The binder covers an arginine-rich surface formed by helices and loops of its target, an integration host factor-like helix-two turn-helix domain-containing protein from Micrococcaceae. Every structure and binding outcome here is computed, with nothing measured.

Target sequence: MALKELTSEEREAARSKALQARTARADLKESFRAGKTTLQSVFETADVDDAIGRMRTVDLLQTLQGVGEVRAAKIMETCGISPNRRLRGLGRRQREALIAYIGR

Starting minibinder, 84 residues: SYLEKSVDSMIKRFPKHKKKLEKIKKRIKDDEEPYMDSHMDDLVDFAEENLPDEERKKLIEELYSIGAYFYIYGPAGMEALPNQ

The two are predicted to dock like this:
């Protein structure tokens, strides 16, 4: 069975996809930090793009000025969001609460 | 899980950074759907921030190789693979 061995082409394609996903997350975090993207737009992207949808909510919040791990956790607690929740996993009320809290 | 075992190997390789790597391992352990996405980011960030050029490049290459298998087989498929 060749399940353990990927062809050179398969390995390169999958590696390229992983790099593209990491790049997409980094680009979105930078746009959000810079105020170029709204939180609503981020959620819309998260619903259609697996790279963004699987991003941890706490990672997105930490892009904000003055928001480290402790503050991000406090914001999430206030909005009723569990510590490990990914962006796509946020329900409508949780998304609305976070948008209202952040104001962006 | 496959990722937790991978981090255990990294801890043996880089005992000076055990604390940081155990924090990453805990995030993997607590993850209900351990897709590699954010964990890849955590581990590549670790390598970039803490390792000298040779070790950094080697680990990052290994991480993208693991990520390629995760992309193709998914987390469930990775756990079904033989341990060698």
């Amino acid at each position: 069975m060749a399940l353990k061995e990927l062809t050179s082409e398969e390995r390169e394609a999958a590696r390229s996809k992983a790099l593209q996903a990491r790049t997409a997350r980094a680009d979105l975090k930078e746009s959000f930090r810079a105020g170029k993207t709204t939180l609503q737009s981020v959620f819309e992207t998260a619903d259609v793009d697996d790279a963004i949808g699987r991003m941890r909510t706490v990672d997105l919040l930490q892009t904000l000025q003055g928001v480290g791990e402790v503050r991000a956790a406090k914001i999430m607690e206030t909005c009723g969001i569990s510590p490990n929740r990914r962006l796509r996993g946020l329900g409508r009320r949780q998304r609305e609460a976070l948008i209202a809290y952040i104001g962006r | 899980s496959y990722l937790e075992k991978s981090v255990d190997s990294m801890i043996k390789r880089f005992p000076k950074h055990k604390k940081k790597l155990e924090k990453i391992k805990k995030r993997i352990k607590d993850d209900e759907e351990p897709y590699m996405d954010s964990h890849m980011d955590d581990l590549v960030d670790f390598a970039e921030e803490n390792l000298p050029d040779e070790e950094r490049k080697k680990l990052i290459e290994e991480l993208y190789s693991i990520g390629a298998y995760f992309y193709i087989y998914g987390p469930a498929g990775m756990e079904a693979l033989p341990n060698q």

Each mutant is built on and compared with the baseline, the best design so far. Residues belong to the binder unless marked as the target's.

## Mutant 1: S65→D

S65, in helix 4, grazes target R11. Would S65→D be preferred over the baseline?

Result: Yes, it is predicted to bind better and is carried forward. D65 forms a salt bridge with target R11, and Y69 gains a hydrogen bond to the backbone of target L6. Pairing an acid with a nearby arginine probably explains the gain.

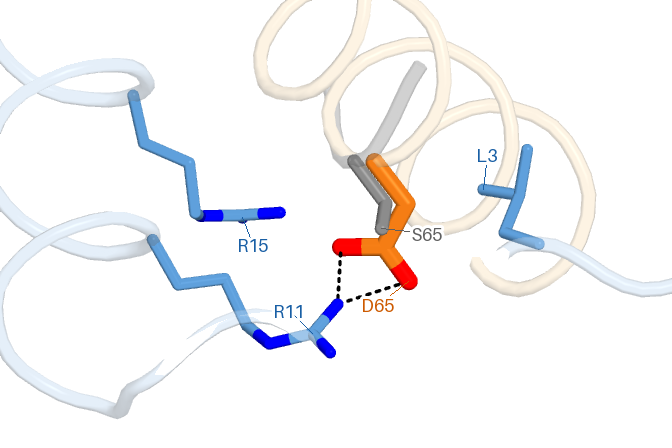
S65→D with target L3, R11 and R15, showing the old side chain in gray, the new in orange and target residues in blue. Throughout, dashed lines are the polar contacts of just the one model drawn; a bond that most other predictions lack is treated as absent in the text.

## Mutant 2: G67→A

G67, in helix 4, has no lasting target contact. Does G67→A tighten or loosen binding?

Result: It tightens predicted binding and joins the baseline. A67 brushes target A18, while Y64 and A68 settle against target L19 and A14, respectively. Alanine favors helices more than glycine does, which may steady this face.

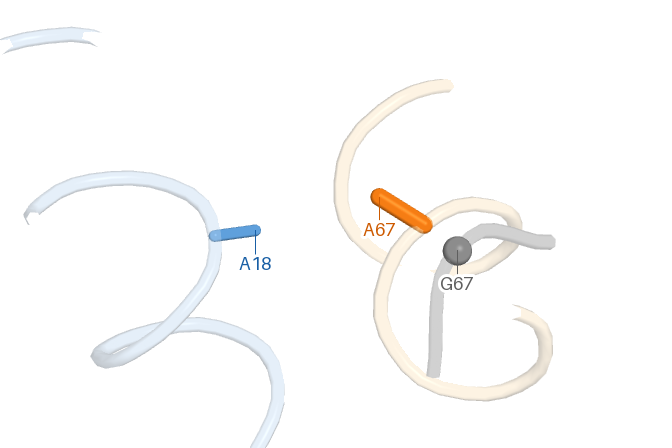
G67→A with target A18.

## Mutant 3: Y35→E

Loop residue Y35 rests against target R54. What's the likely effect of Y35→E?

Result: No real change is predicted, so the baseline stays. E35 still lies against target R54 and forms salt bridges with it and target R86. D37 loses its backbone hydrogen bond with target R25, perhaps offsetting that gain.

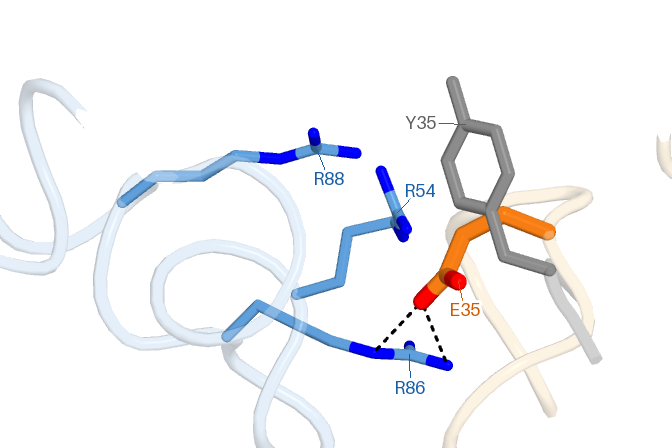
Y35→E with target R54, R86 and R88.

## Mutant 4: D41→Y and G77→I

D41, in helix 3, forms salt bridges with target R22 and R25, and loop residue G77 skims target L3. Would D41→Y with G77→I be preferred?

Result: No, the baseline is predicted to bind better. Y41 lies against the same arginines without pairing their charges, and I77 finds no stable partner. The lost salt bridges are a plausible cause, though neither substitution is tested alone.

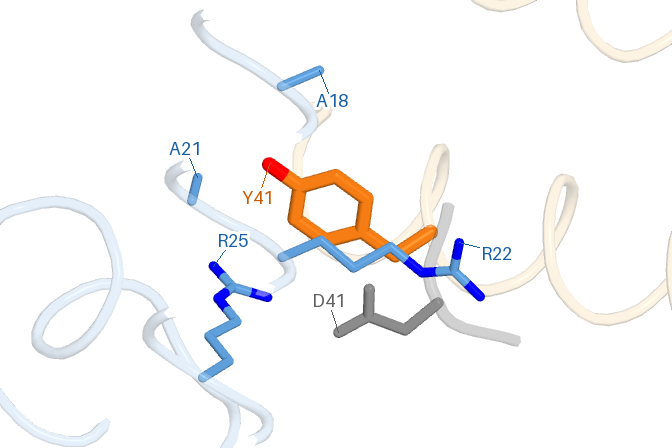
D41→Y with target A18, A21, R22 and R25.

## Mutant 5: L81→D

Loop residue L81 leans on target L3. With L81→D, is binding tightened or loosened?

Result: Seemingly neither in the prediction, and leucine stays. D81 lets go of target L3, while Y69 takes up contact with it, possibly compensating.

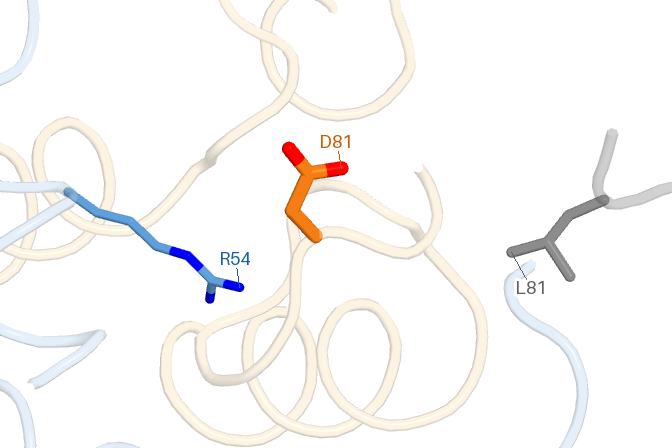
L81→D with target R54, the old binder laid onto the new pose.

## Mutant 6: D37→W

D37, in helix 3, forms salt bridges with target R25 and R54, plus a backbone hydrogen bond with the former. What's the likely effect of D37→W?

Result: A large loss in predicted binding. The binder shifts, and W37 gives up those contacts to lie against target A18. A bulky, neutral ring apparently cannot replace an acid between arginines.

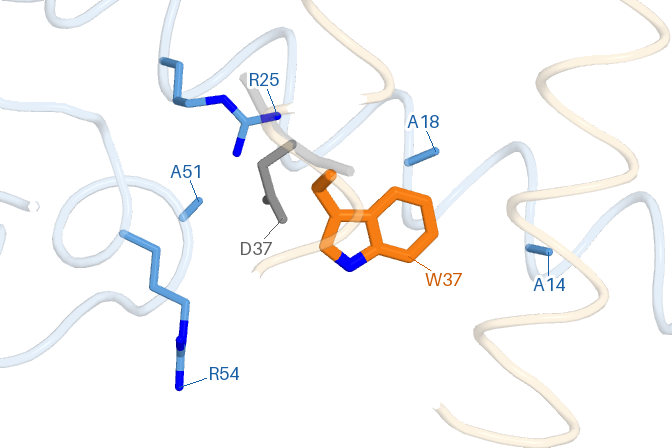
D37→W with target A18, R25 and R54.

## Mutant 7: E33→A and D41→E

Loop residue E33 lightly touches target R86, and D41 pairs with target R22 and R25. Would E33→A with D41→E be preferred?

Result: No, the baseline is expected to bind far better. Local contacts hardly explain this, since E41 keeps the salt bridges and A33 still grazes target R86. Elsewhere, R27 parts from target E69 and S38 from target R56, suggesting a rearrangement that either substitution could cause.

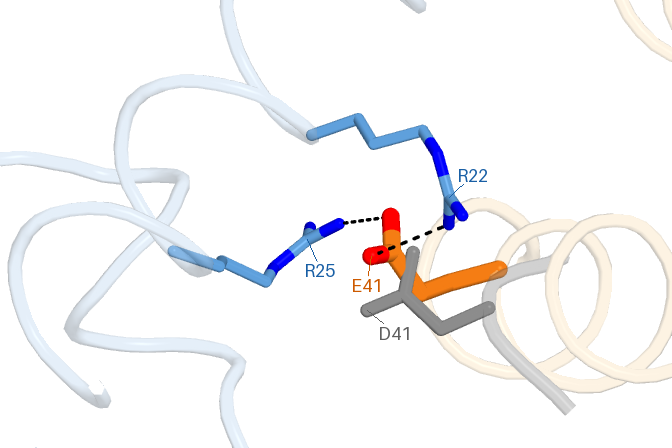
D41→E with target R22 and R25.

## Mutant 8: Y35→T

Y35 lies against target R54. Does Y35→T tighten or loosen binding?

Result: It loosens modelled binding. T35 leaves target R54 and only brushes target R86. Since glutamate is tolerated here, threonine may lack the reach or charge to stand in for tyrosine.

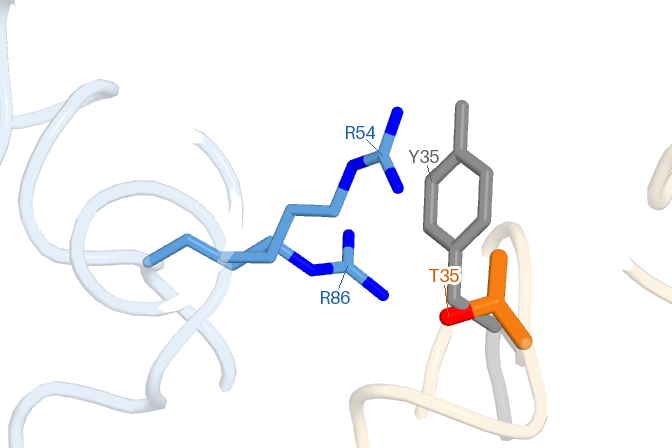
Y35→T with target R54 and R86.

## Mutant 9: D37→W and Y73→F

D37 bridges target R25 and R54. Loop residue Y73 touches target L3, K4 and L6 and hydrogen-bonds to that lysine's backbone. What's the likely effect of D37→W with Y73→F?

Result: A large predicted loss. W37 again trades its salt bridges for target A18, while F73, lacking a hydroxyl, loses the hydrogen bond and also leaves target L3. D37→W alone causes a large loss, so the share of Y73→F is unclear.

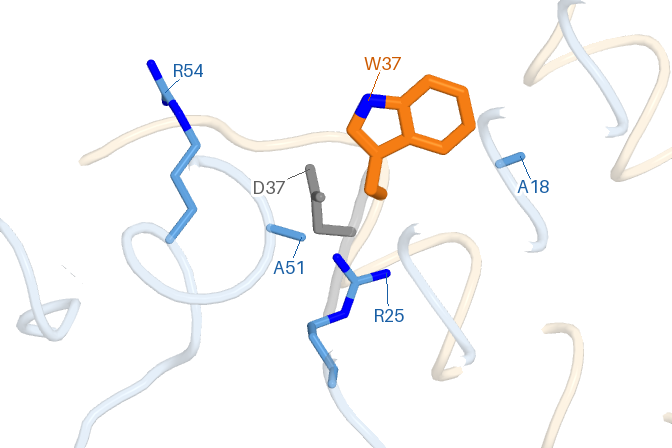
D37→W with target A18, R25, A51 and R54.

## Mutant 10: D30→N

D30, in helix 2, makes a backbone hydrogen bond with target N84. Would D30→N be preferred over the baseline?

Result: No; neither is predicted to bind better, and aspartate stays. N30 keeps the bond, which presumably needs no side-chain charge.

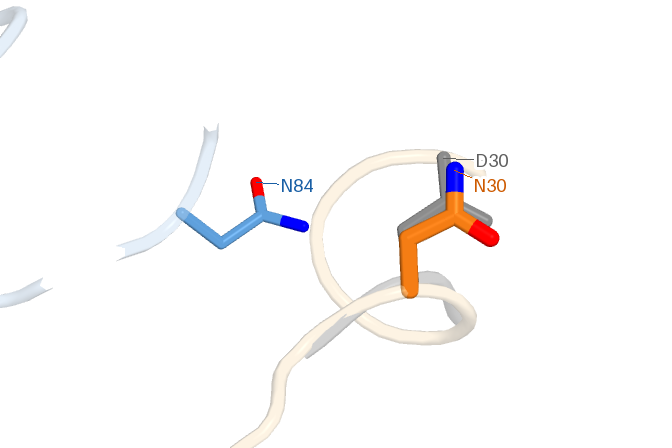
D30→N with target N84.

## Mutant 11: S38→F

S38, in helix 3, sits against target R56. With S38→F, is binding tightened or loosened?

Result: Loosened, by the look of the prediction. F38 meets target R86 instead, while Y35 loses target R54 and R27 loses target E69. The ring may be too large to preserve the surrounding fit.

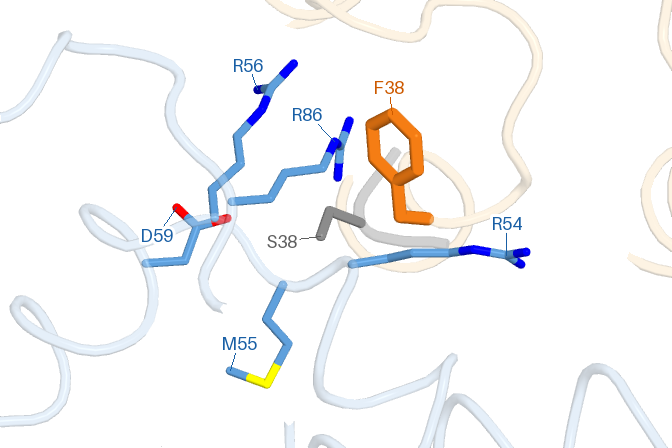
S38→F with target R54, R56 and R86.

## Mutant 12: D31→H and Y71→K

In the loops, D31 forms a salt bridge with target R86, and Y71 rests on target A18. What's the likely effect of D31→H with Y71→K?

Result: A loss in computed binding. H31 offers target R86 only a hydrogen bond, and K71 has no lasting contact. The binder shifts, taking Y64 off target L19 and A68 off target A14. Lost charge pairing, lost nonpolar contact or both could be responsible.

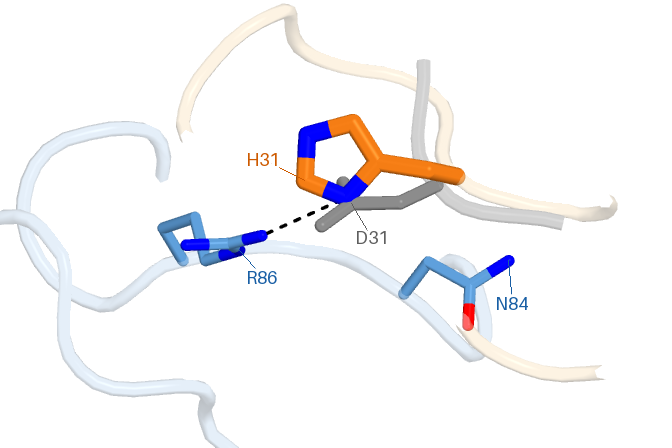
D31→H with target N84 and R86.

## Mutant 13: S6→I and I72→G

S6, in helix 1, has no regular target partner, while loop residue I72 nestles against target L6 and A14. Would S6→I with I72→G be preferred?

Result: Yes, it is predicted to bind better, and both substitutions enter the baseline. Neither I6 nor G72 consistently touches the target, so contacts do not explain the gain.

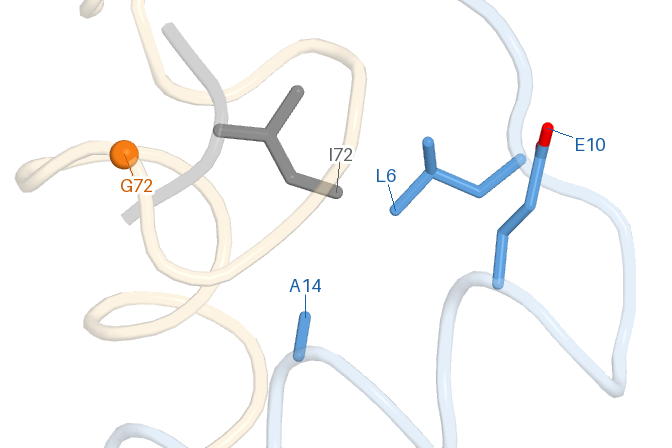
I72→G with target L6, E10 and A14.

## Mutant 14: G72→I

G72 has no stable contact with the target. Does G72→I, with I6 retained, tighten or loosen binding?

Result: It loosens predicted binding, so glycine stays. I72 regains target L6 and A14, but D42 comes close to the like-charged target D59. This reversal shows that glycine contributes in this background, perhaps by letting the loop relax.

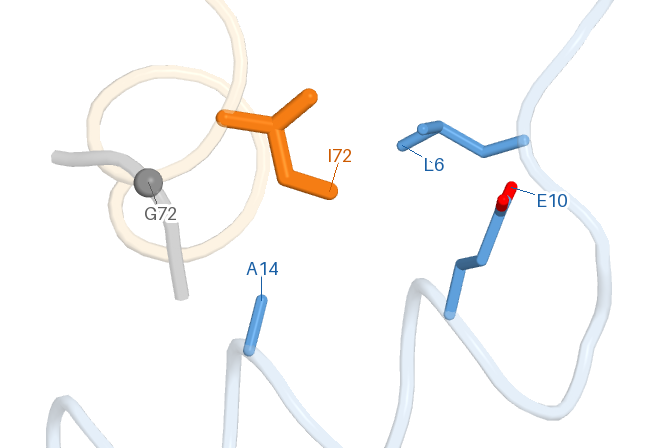
G72→I with target L6, E10 and A14, the old binder laid onto the new pose.

## Mutant 15: E32→P

Loop residue E32 just reaches target N84. What's the likely effect of E32→P?

Result: A loss in binding is expected. P32 has no lasting target contact, and D37 fits less closely against target R54. Proline may restrict the loop leading into helix 3, and removing an acid may also matter.

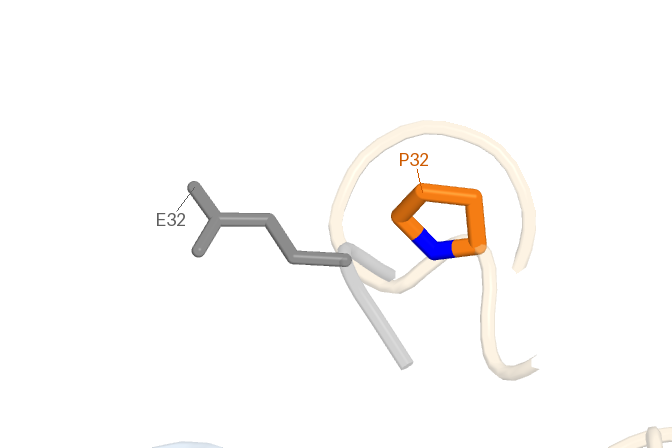
E32→P, the old binder laid onto the new pose, with no target residue close enough to draw.

## Mutant 16: Y35→A and G74→M

Y35 touches target R54 and, in this baseline, makes a backbone hydrogen bond with target R86. Loop residue G74 has no regular target partner. Would Y35→A with G74→M be preferred?

Result: No, the baseline is predicted to bind far better. A35 still touches target R54 but loses the hydrogen bond, M74 finds no partner, and R27 swaps target E69 for D59. A penalty for shortening residue 35 would fit the threonine result, though G74→M may contribute.

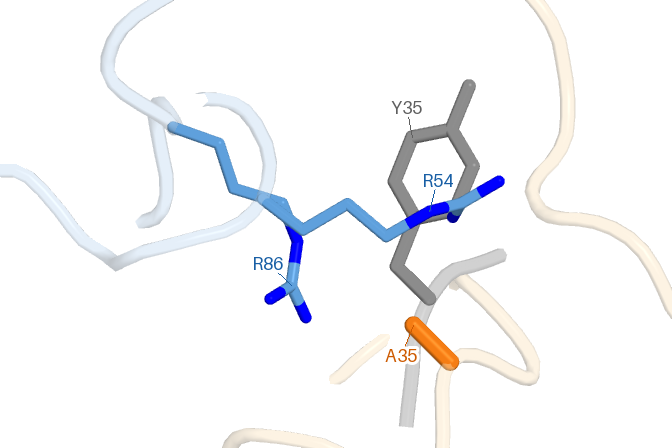
Y35→A with target R54 and R86.

## Which design is best overall?

Mutant 13, carrying S6→I, S65→D, G67→A and I72→G, is predicted to bind far better than the start, with a confidently modelled interface.

Final sequence: SYLEKIVDSMIKRFPKHKKKLEKIKKRIKDDEEPYMDSHMDDLVDFAEENLPDEERKKLIEELYDIAAYFYGYGPAGMEALPNQ

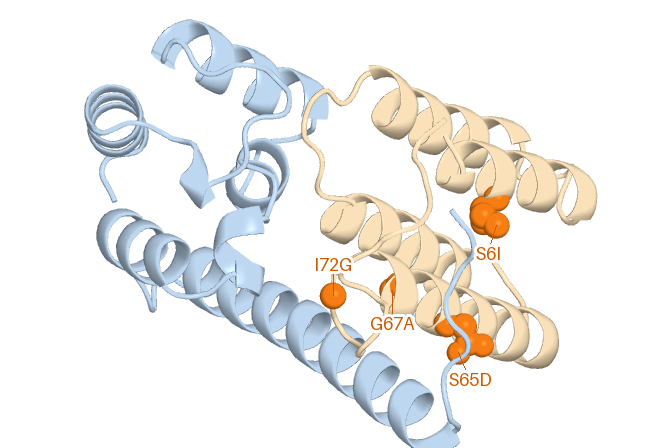
The final complex, with the target pale blue, the binder pale orange and side chains that differ from the start as orange spheres.

## What does this target want from a binder?

The predictions favor acids facing the target's arginines. Helix 3 supplies most of them: D37 pairs with target R25 and R54, and D41 with target R22 and R25. Among untested positions, D42 pairs with target R56, and D45 and E48 with target R22. Outside that helix, D31 meets target R86, and D65 meets target R11 or, in the final design, target R15. Extra salt bridges do not always help, as E35 shows.

Helix 4 adds nonpolar contact through Y64 and A68, against target A14, A18 and L19. The predictions prefer alanine to glycine at binder position 67, but glycine to isoleucine at loop position 72. Position 35 accepts tyrosine or glutamate, while D30→N and L81→D make little difference.

They disfavor bulky rings at binder positions 37 and 38, threonine at 35 and proline at 32. Replacing D31, E33, D41 or Y71 also looks risky, although that evidence comes only from paired substitutions.